Q: The target is a carrier domain-containing protein from Mycobacteriaceae: MNPIVLKFVRRRVPDAEVADFDKAIWDLDLDSLDIAEMVEVLEQEFSVNADLEKVDDCTSPAQIKDYFRALIGTE

The starting antibody Fv is: VH: EVQLVESGGGLIQPGGSLRLSCAASGFTFRLYDMSWVRQAPGKGLEWVSVIDDLGKIGYADSVKGRFTISRDNSKNTLYLQMSSLRAEDTAVYYCARILLNYIQYWGQGTMVTVSS VL: DIQMTQSPFTLSASVGDRVTITCRASQSISNNLNWYQQKPGKAPKLLIYAASILQSGVPSRFSGSESGTDFTLTISSLQPEDFATYYCQQSYSLPTTFGQGTKVEIK

Co-folded model of the target and the binder:
Amino acid sequence: MNPIVLKFVRRRVPDAEVADFDKAIWDLDLDSLDIAEMVEVLEQEFSVNADLEKVDDCTSPAQIKDYFRALIGTE
Amino acid sequence: EVQLVESGGGLIQPGGSLRLSCAASGFTFRLYDMSWVRQAPGKGLEWVSVIDDLGKIGYADSVKGRFTISRDNSKNTLYLQMSSLRAEDTAVYYCARILLNYIQYWGQGTMVTVSS
Amino acid sequence: DIQMTQSPFTLSASVGDRVTITCRASQSISNNLNWYQQKPGKAPKLLIYAASILQSGVPSRFSGSESGTDFTLTISSLQPEDFATYYCQQSYSLPTTFGQGTKVEIK
């Protein structure tokens, strides 16, 4: 999961590391298109379907990871 | 299922040109970085070129100025335009799908032979 | 450019043996080291990324480790399907570079 999230965060913050995933999505300059594309790659790599309203409730990349961890665990 | 199918290899004379294609399916092509890696007969692997999902490109020094990587996201196709071909370009050319900085999937390869 | 020195070039082993293959990077690459397996006439296949993380579907007898600039691929109990050539790759910086390969053969 970290390689996918890191790929999309680094579009905006080239030197980002996993430790930066606790920062707010807005503070990382990520927009809604960045998040939608990250989610699309996560869905494909893990064969899951995300609820976009629940993704919209996430305020950091770490929260998106936590949501996908729970989603993968229930599949 | 992820599939990468290379085509366009063949026999060409030194100084000639050839265009390789890689047809991609089973994933959202526009969101992935793509690469060409080659392997001369009986030899190891050599990175050739990369194009990321935003269109940024890198080349190995051995091919700079002679090879051009490109992608057409509407056709789910990766290309390698090769010109000024030399005998040392003789290799199997693999299409590669990258996640972050590692190759998750490889195509079957297409053989390019540069010989008089 | 970062050079990857892989050893041994050829390794003869029997089914059930513990096999160890090493790569040394010419400079620090952190954990940006990947391992691939290639069988004759076939494309390479990813085994391990980030030095130690197994790709999905790869058997648990494969493992990777690092110590400084030295990286190790281990097969805990060699199986008949593991006779192949193995390559390391640094993915820290462009140009990304491969080791020269280790051919694992039947003793």
């Amino acid at each position: 999961m970290n390689p996918i999230v890191l790929k999309f965060v680094r579009r905006r913050v080239p030197d980002a590391e996993v430790a930066d995933f606790d920062k707010a999505i807005w503070d990382l300059d990520l927009d809604s298109l960045d998040i939608a594309e990250m989610v699309e790659v996560l869905e494909q790599e893990f064969s899951v379907n995300a609820d976009l309203e629940k993704v919209d409730d996430c305020t950091s990349p770490a929260q998106i990871k936590d949501y996908f961890r729970a989603l993968i665990g229930t599949e | 299922e992820v599939q990468l199918v290379e085509s366009g290899g063949g026999l060409i004379q030194p100084g000639g040109s050839l265009r390789l294609s890689c047809a991609a399916s089973g994933f959202t092509f526009r969101l992935y970085d793509m690469s060409w890696v080659r392997q001369a007969p009986g030899k190891g692997l050599e990175w050739v070129s990369v194009i990321d999902d935003l269109g940024k490109i890198g080349y190995a020094d051995s091919v700079k100025g002679r090879f051009t990587i490109s992608r057409d996201n509407s056709k789910n196709t990766l290309y390698l335009q090769m010109s000024s071909l030399r005998a040392e370009d003789t290799a199997v050319y693999y299409c590669a799908r990258i996640l972050l900085n590692y190759i998750q999937y490889w195509g079957q390869g297409t053989m390019v032979t540069v010989s008089s | 450019d970062i050079q990857m020195t892989q050893s041994p070039f050829t390794l003869s082993a029997s089914v059930g043996d513990r096999v160890t293959i090493t790569c040394r990077a010419s400079q620090s690459i952190s954990n940006n080291l990947n391992w691939y397996q290639q069988k004759p006439g076939k494309a390479p296949k990813l085994l391990i990324y980030a030095a130690s993380i197994l790709q999905s579907g790869v058997p648990s007898r494969f493992s990777g480790s690092e110590s400084g600039t030295d990286f190790t691929l281990t097969i805990s109990s060699l199986q008949p399907e593991d006779f192949a050539t193995y390559y390391c790759q640094q993915s820290y910086s462009l140009p990304t570079t491969f080791g020269q390969g280790t051919k694992v053969e039947i003793k």

A: Every structure and outcome here is computed, so each is plausible but unconfirmed by measurement.

Q: With each chain numbered sequentially, the first mutant is heavy-chain L54Q+I98D. L54 rests against target R11, while I98 has no steady target contact. How does it fare?

A: Predicted binding improves, and this becomes the parent. Q54 still meets R11, and D98 makes no steady contact. Heavy-chain D33 and L99 now pack against target K7, though some contacts with P3 and E40 go. Neither mutation can take sole credit.

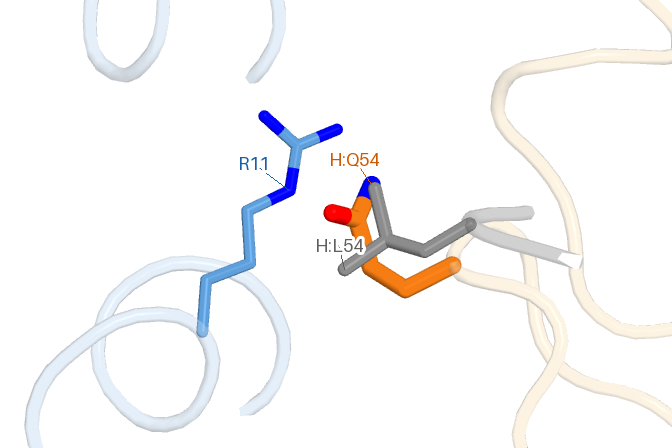
Heavy-chain L54Q beside target R11, with the old side chain gray, the new one orange and the target blue. Dashes in these pictures mark polar contacts in a single prediction; the text counts only contacts that most of the models share.

Q: In heavy-chain T28S+L99R, T28 starts out hydrogen-bonded to target E40 and Q44, and L99 lies against I4, K7, V41 and E45. Does the mutant bind less well?

A: Yes, far less well in the prediction, with no reliable pose. Arginine may be a poor fit beside target I4 and positively charged K7, but T28S could contribute.

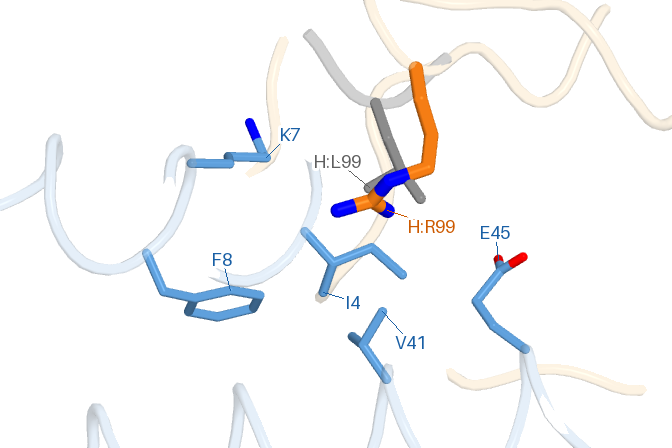
Heavy-chain L99R with target I4, K7, F8, V41 and E45.

Q: Light-chain N32Y+I53T changes two residues without steady target contacts. Which binds more strongly, mutant or parent?

A: The mutant is predicted to, and both mutations carry forward. Light-chain Y32 reaches target L6 and hydrogen-bonds to R10 and E17, while T53 stays out of contact. The longer side chain may help by extending the interface, though the pair doesn't isolate it.

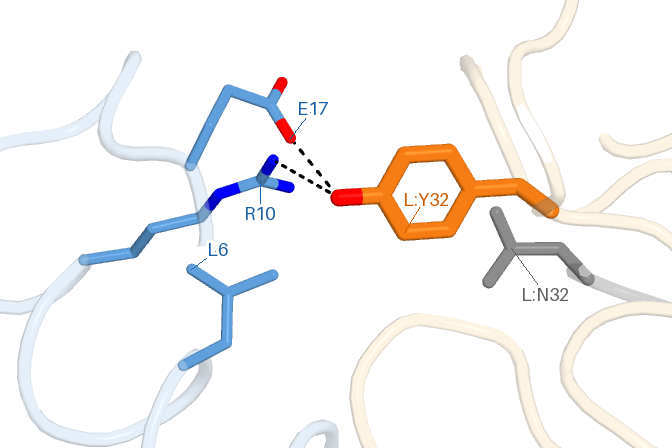
Light-chain N32Y with target L6, R10 and E17.

Q: Heavy-chain L99 now sits against target I4 and K7. Does L99N leave binding better or worse?

A: Much worse, as modelled. Asparagine only grazes target P3 and I4, and hydrogen bonds to E45 and R10 disappear elsewhere. This patch of helix probably needs a nonpolar partner.

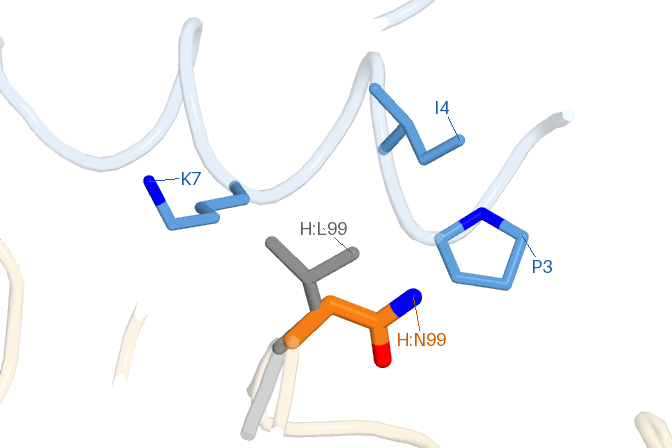
Heavy-chain L99N with target P3, I4 and K7.

Q: What comes of heavy-chain R30Y+L100Y? R30 forms a salt bridge with target E37, and L100 contacts L6 and K7.

A: Predicted binding is severely impaired. Y30 merely brushes target E37 and E40, while Y100 turns to R10 and hydrogen-bonds there. The lost salt bridge, the lost leucine packing or both could be responsible.

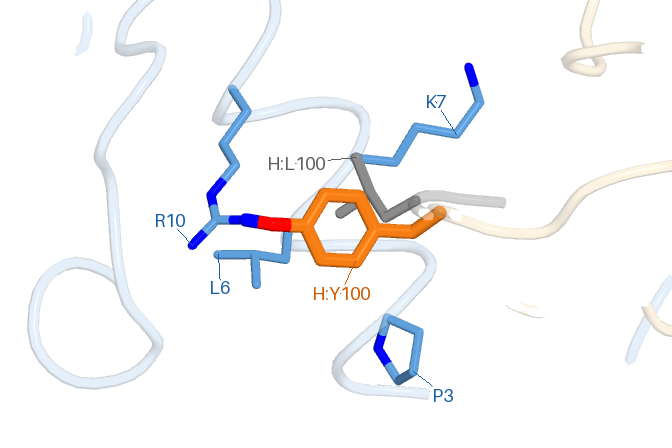
Heavy-chain L100Y with target P3, L6, K7 and R10.

Q: Heavy-chain Q54L+L100T restores leucine beside target R11 and replaces the one against L6 and K7. Is binding weaker than the parent's?

A: Yes, it is expected to be far weaker. L54 keeps the R11 contact, but T100 scarcely reaches the helix, and light-chain Y32 loses its hydrogen bond to target R10. Threonine may be too short, though the reversion could also cost something.

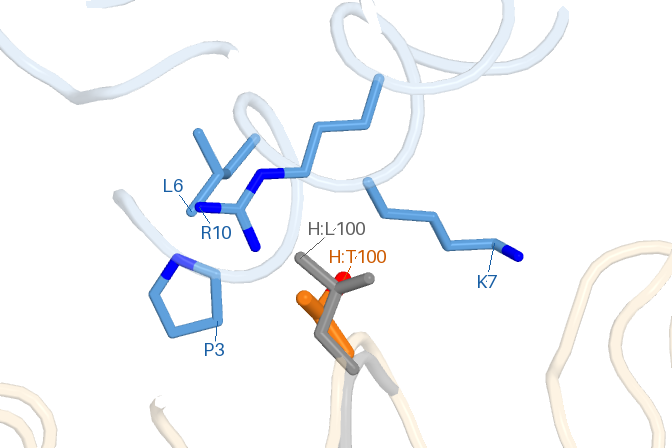
Heavy-chain L100T with target P3, L6, K7 and R10.

Q: How does heavy-chain R97K+L99I rank against the parent? R97 pairs with target E45, and L99 touches I4 and K7.

A: The mutant appears stronger in the model and becomes the parent. K97 preserves the salt bridge, and I99 adds target P3 to the leucine's contacts. Heavy-chain Y32 also settles against E45. Together, these conservative mutations seem to refine the fit while retaining charge and hydrophobicity.

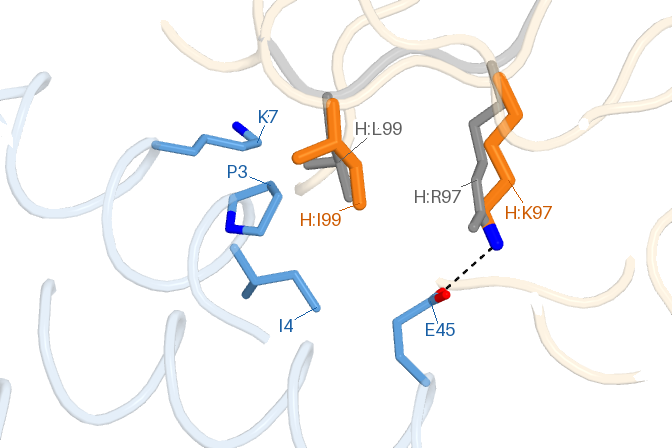
Heavy-chain R97K+L99I with target P3, I4, K7 and E45.

Q: Light-chain S91G+Y92D alters two residues with no lasting hold on the target. Better or worse?

A: Neither; computed binding is about equal, and the parent stays. The new residues don't engage the target either, which may be why they are tolerated.

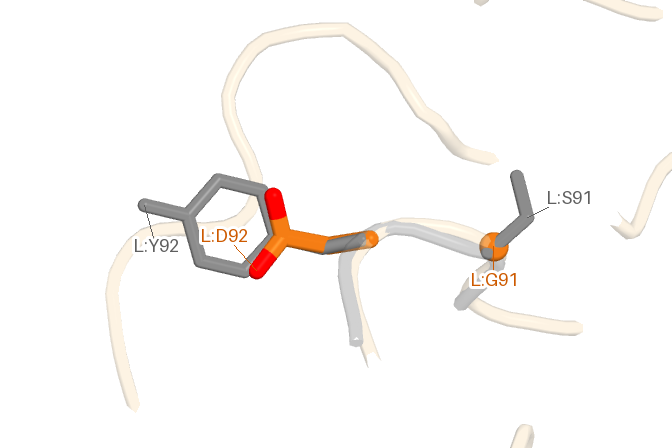
Light-chain S91G+Y92D, with no target residue close enough to draw.

Q: And what is the outcome of light-chain Y92D+T96W, where T96 likewise lacks a steady contact?

A: Predicted binding is impaired. Neither new residue engages the target, yet heavy-chain I99 trades target K7 for E45, and light-chain Y32 lets go of L6. That suggests an indirect effect.

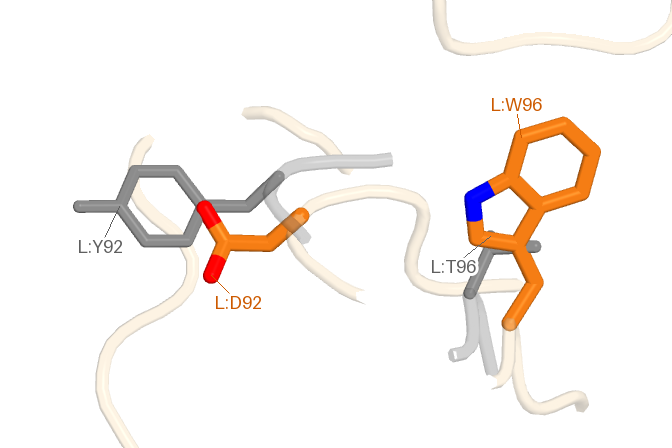
Light-chain Y92D+T96W, with no target residue within drawing range.

Q: Does light-chain T96W alone, at that noncontacting position, bind less well than the parent?

A: Yes, less well by prediction. W96 makes no steady target contact, and the same shifts recur, so they don't require Y92D. The bulky ring may nudge neighbouring loops.

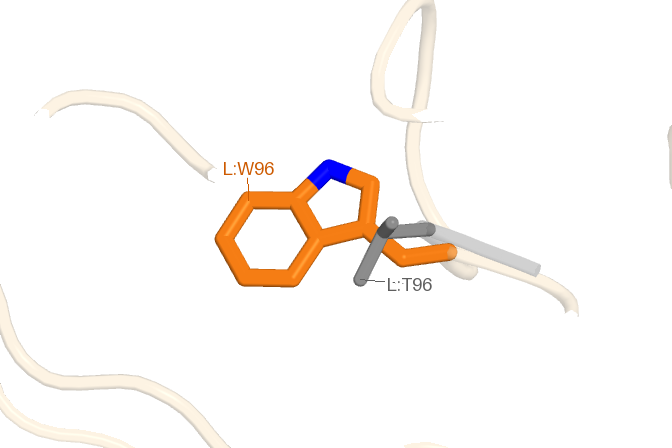
Light-chain T96W, with no target residue near enough to show.

Q: Heavy-chain D53 forms salt bridges with target K7 and R11, and L100 lies against L6 and K7. Which is stronger, D53W+L100R or the parent?

A: The parent, by a wide predicted margin. The mutant has no dependable pose. Removing an acid and adding a positive charge beside a basic helix is plausibly unfavorable, but the two effects can't be separated.

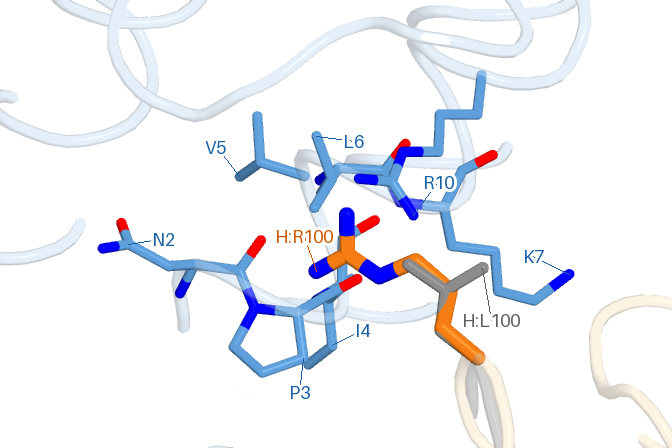
Heavy-chain L100R, laid onto the parent's pose, with target residues including L6, K7 and R10.

Q: Light-chain S91G+T96W combines mutations at two sites without steady target contacts. Does that help or hurt?

A: Neither; modelled binding is about level, and the parent is kept. Both sites remain out of contact. The losses seen with T96W persist, but heavy-chain L100 gains target P3. Since T96W alone does worse, glycine may make room for the ring.

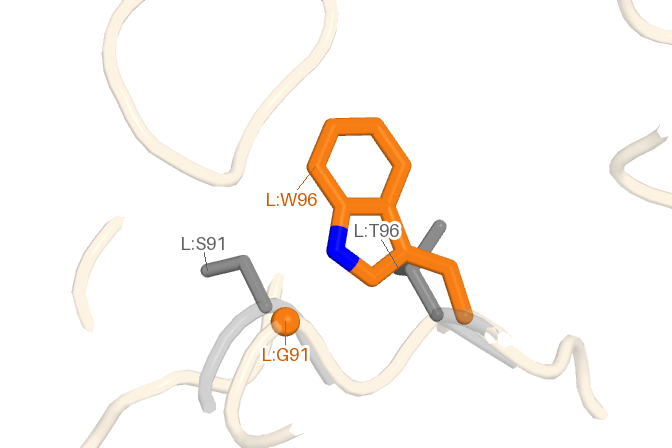
Light-chain S91G+T96W, with no target residue close enough to appear.

Q: What happens with heavy-chain D53W+Y102W? D53 pairs with target K7 and R11, and Y102 leans on P3.

A: Predicted binding falls sharply, and no pose is trustworthy. Both mutants containing D53W behave this way, which points to the aspartate's salt bridges, although neither tests that mutation alone.

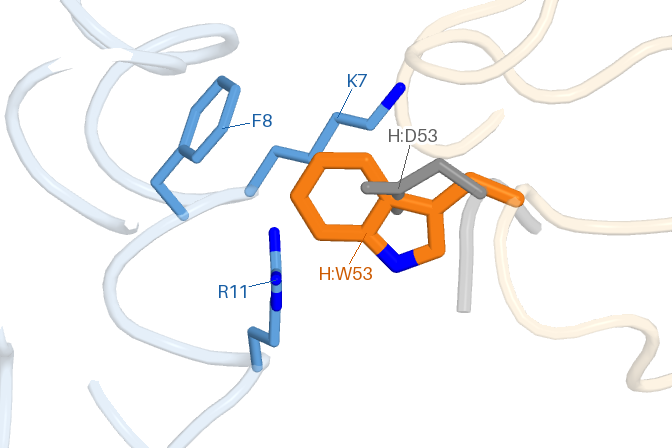
Heavy-chain D53W with target K7, F8 and R11.

Q: Heavy-chain Q104 hydrogen-bonds to target E45. Does Q104L bind less well?

A: No, it is predicted to bind better, and it becomes the parent. L104 hardly touches E45. Elsewhere, heavy-chain T28 regains packing against target E40 and light-chain Y49 hydrogen-bonds to the M1 backbone, while heavy-chain L31 loses its backbone bond to K7. The leucine's own contacts don't explain the gain.

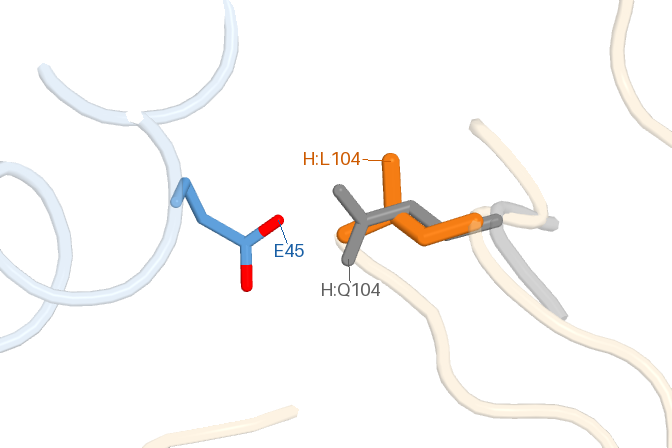
Heavy-chain Q104L with target E45.

Q: How does heavy-chain L100F, replacing the leucine against target L6 and K7, compare with the parent?

A: The parent is expected to bind far more strongly. F100 keeps target L6 but exchanges K7 for R10, and light-chain Y32 loses its L6 contact. Hydrophobicity alone seems insufficient here; leucine's shape probably matters.

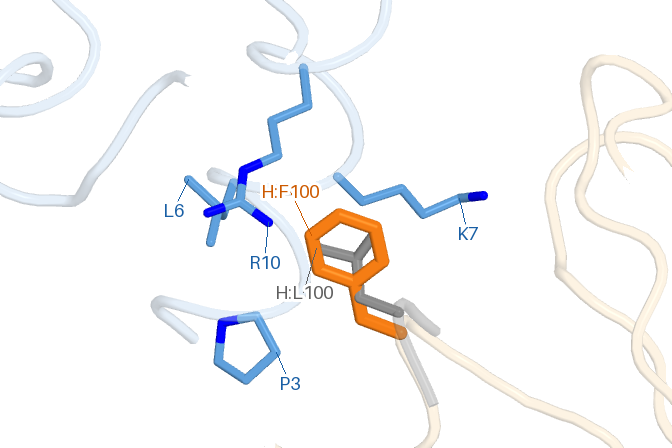
Heavy-chain L100F with target P3, L6, K7 and R10.

Q: Light-chain Y32 touches target L6 and hydrogen-bonds to R10 and E17. Is Y32I better or worse?

A: Neither; predicted binding looks about equal, so the parent stays. I32 makes no steady contact, and light-chain Y49 loses target M1 and P3, while heavy-chain L100 picks up P3. The tyrosine's hydrogen bonds thus seem dispensable, and they may not explain the earlier gain from light-chain N32Y+I53T.

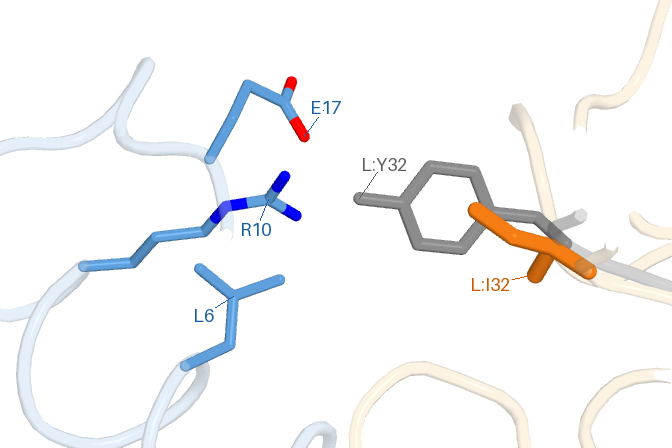
Light-chain Y32I with target L6, R10 and E17.

Q: Which design is best overall?

A: The one with heavy-chain L54Q+R97K+I98D+L99I+Q104L and light-chain N32Y+I53T. It is predicted to bind far better than the start, with a confidently modelled interface.

Its sequence is: VH: EVQLVESGGGLIQPGGSLRLSCAASGFTFRLYDMSWVRQAPGKGLEWVSVIDDQGKIGYADSVKGRFTISRDNSKNTLYLQMSSLRAEDTAVYYCAKDILNYILYWGQGTMVTVSS VL: DIQMTQSPFTLSASVGDRVTITCRASQSISNYLNWYQQKPGKAPKLLIYAASTLQSGVPSRFSGSESGTDFTLTISSLQPEDFATYYCQQSYSLPTTFGQGTKVEIK

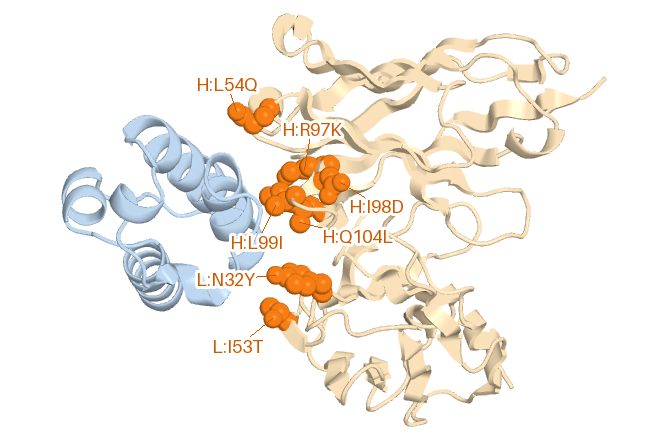
The whole final complex, with the target pale blue, the binder pale orange and side chains that differ from the start as orange spheres.

Q: What does this target want from a binder?

A: The predictions favor complementary charges around a closely fitted aliphatic centre. Heavy-chain D33 and D53 supply acids for target K7, with D53 also reaching R11. Heavy-chain R30 and K97 supply positive charges for target E37 and E45, while heavy-chain T28, L31 and Y32 add hydrogen bonds and packing along that acidic helix. In the centre, heavy-chain I99 and L100 cover target P3, I4, L6 and K7, helped at P3 by heavy-chain Y102 and light-chain Y49.

They disfavor polar or charged residues at heavy-chain 99 and departures from leucine at 100. Losing the charge at heavy-chain 30 or 53 also looks risky, though that evidence comes only from paired mutations. The light chain appears more forgiving: position 32 accepts tyrosine or isoleucine, but tryptophan at 96 is best avoided unless glycine accompanies it at 91.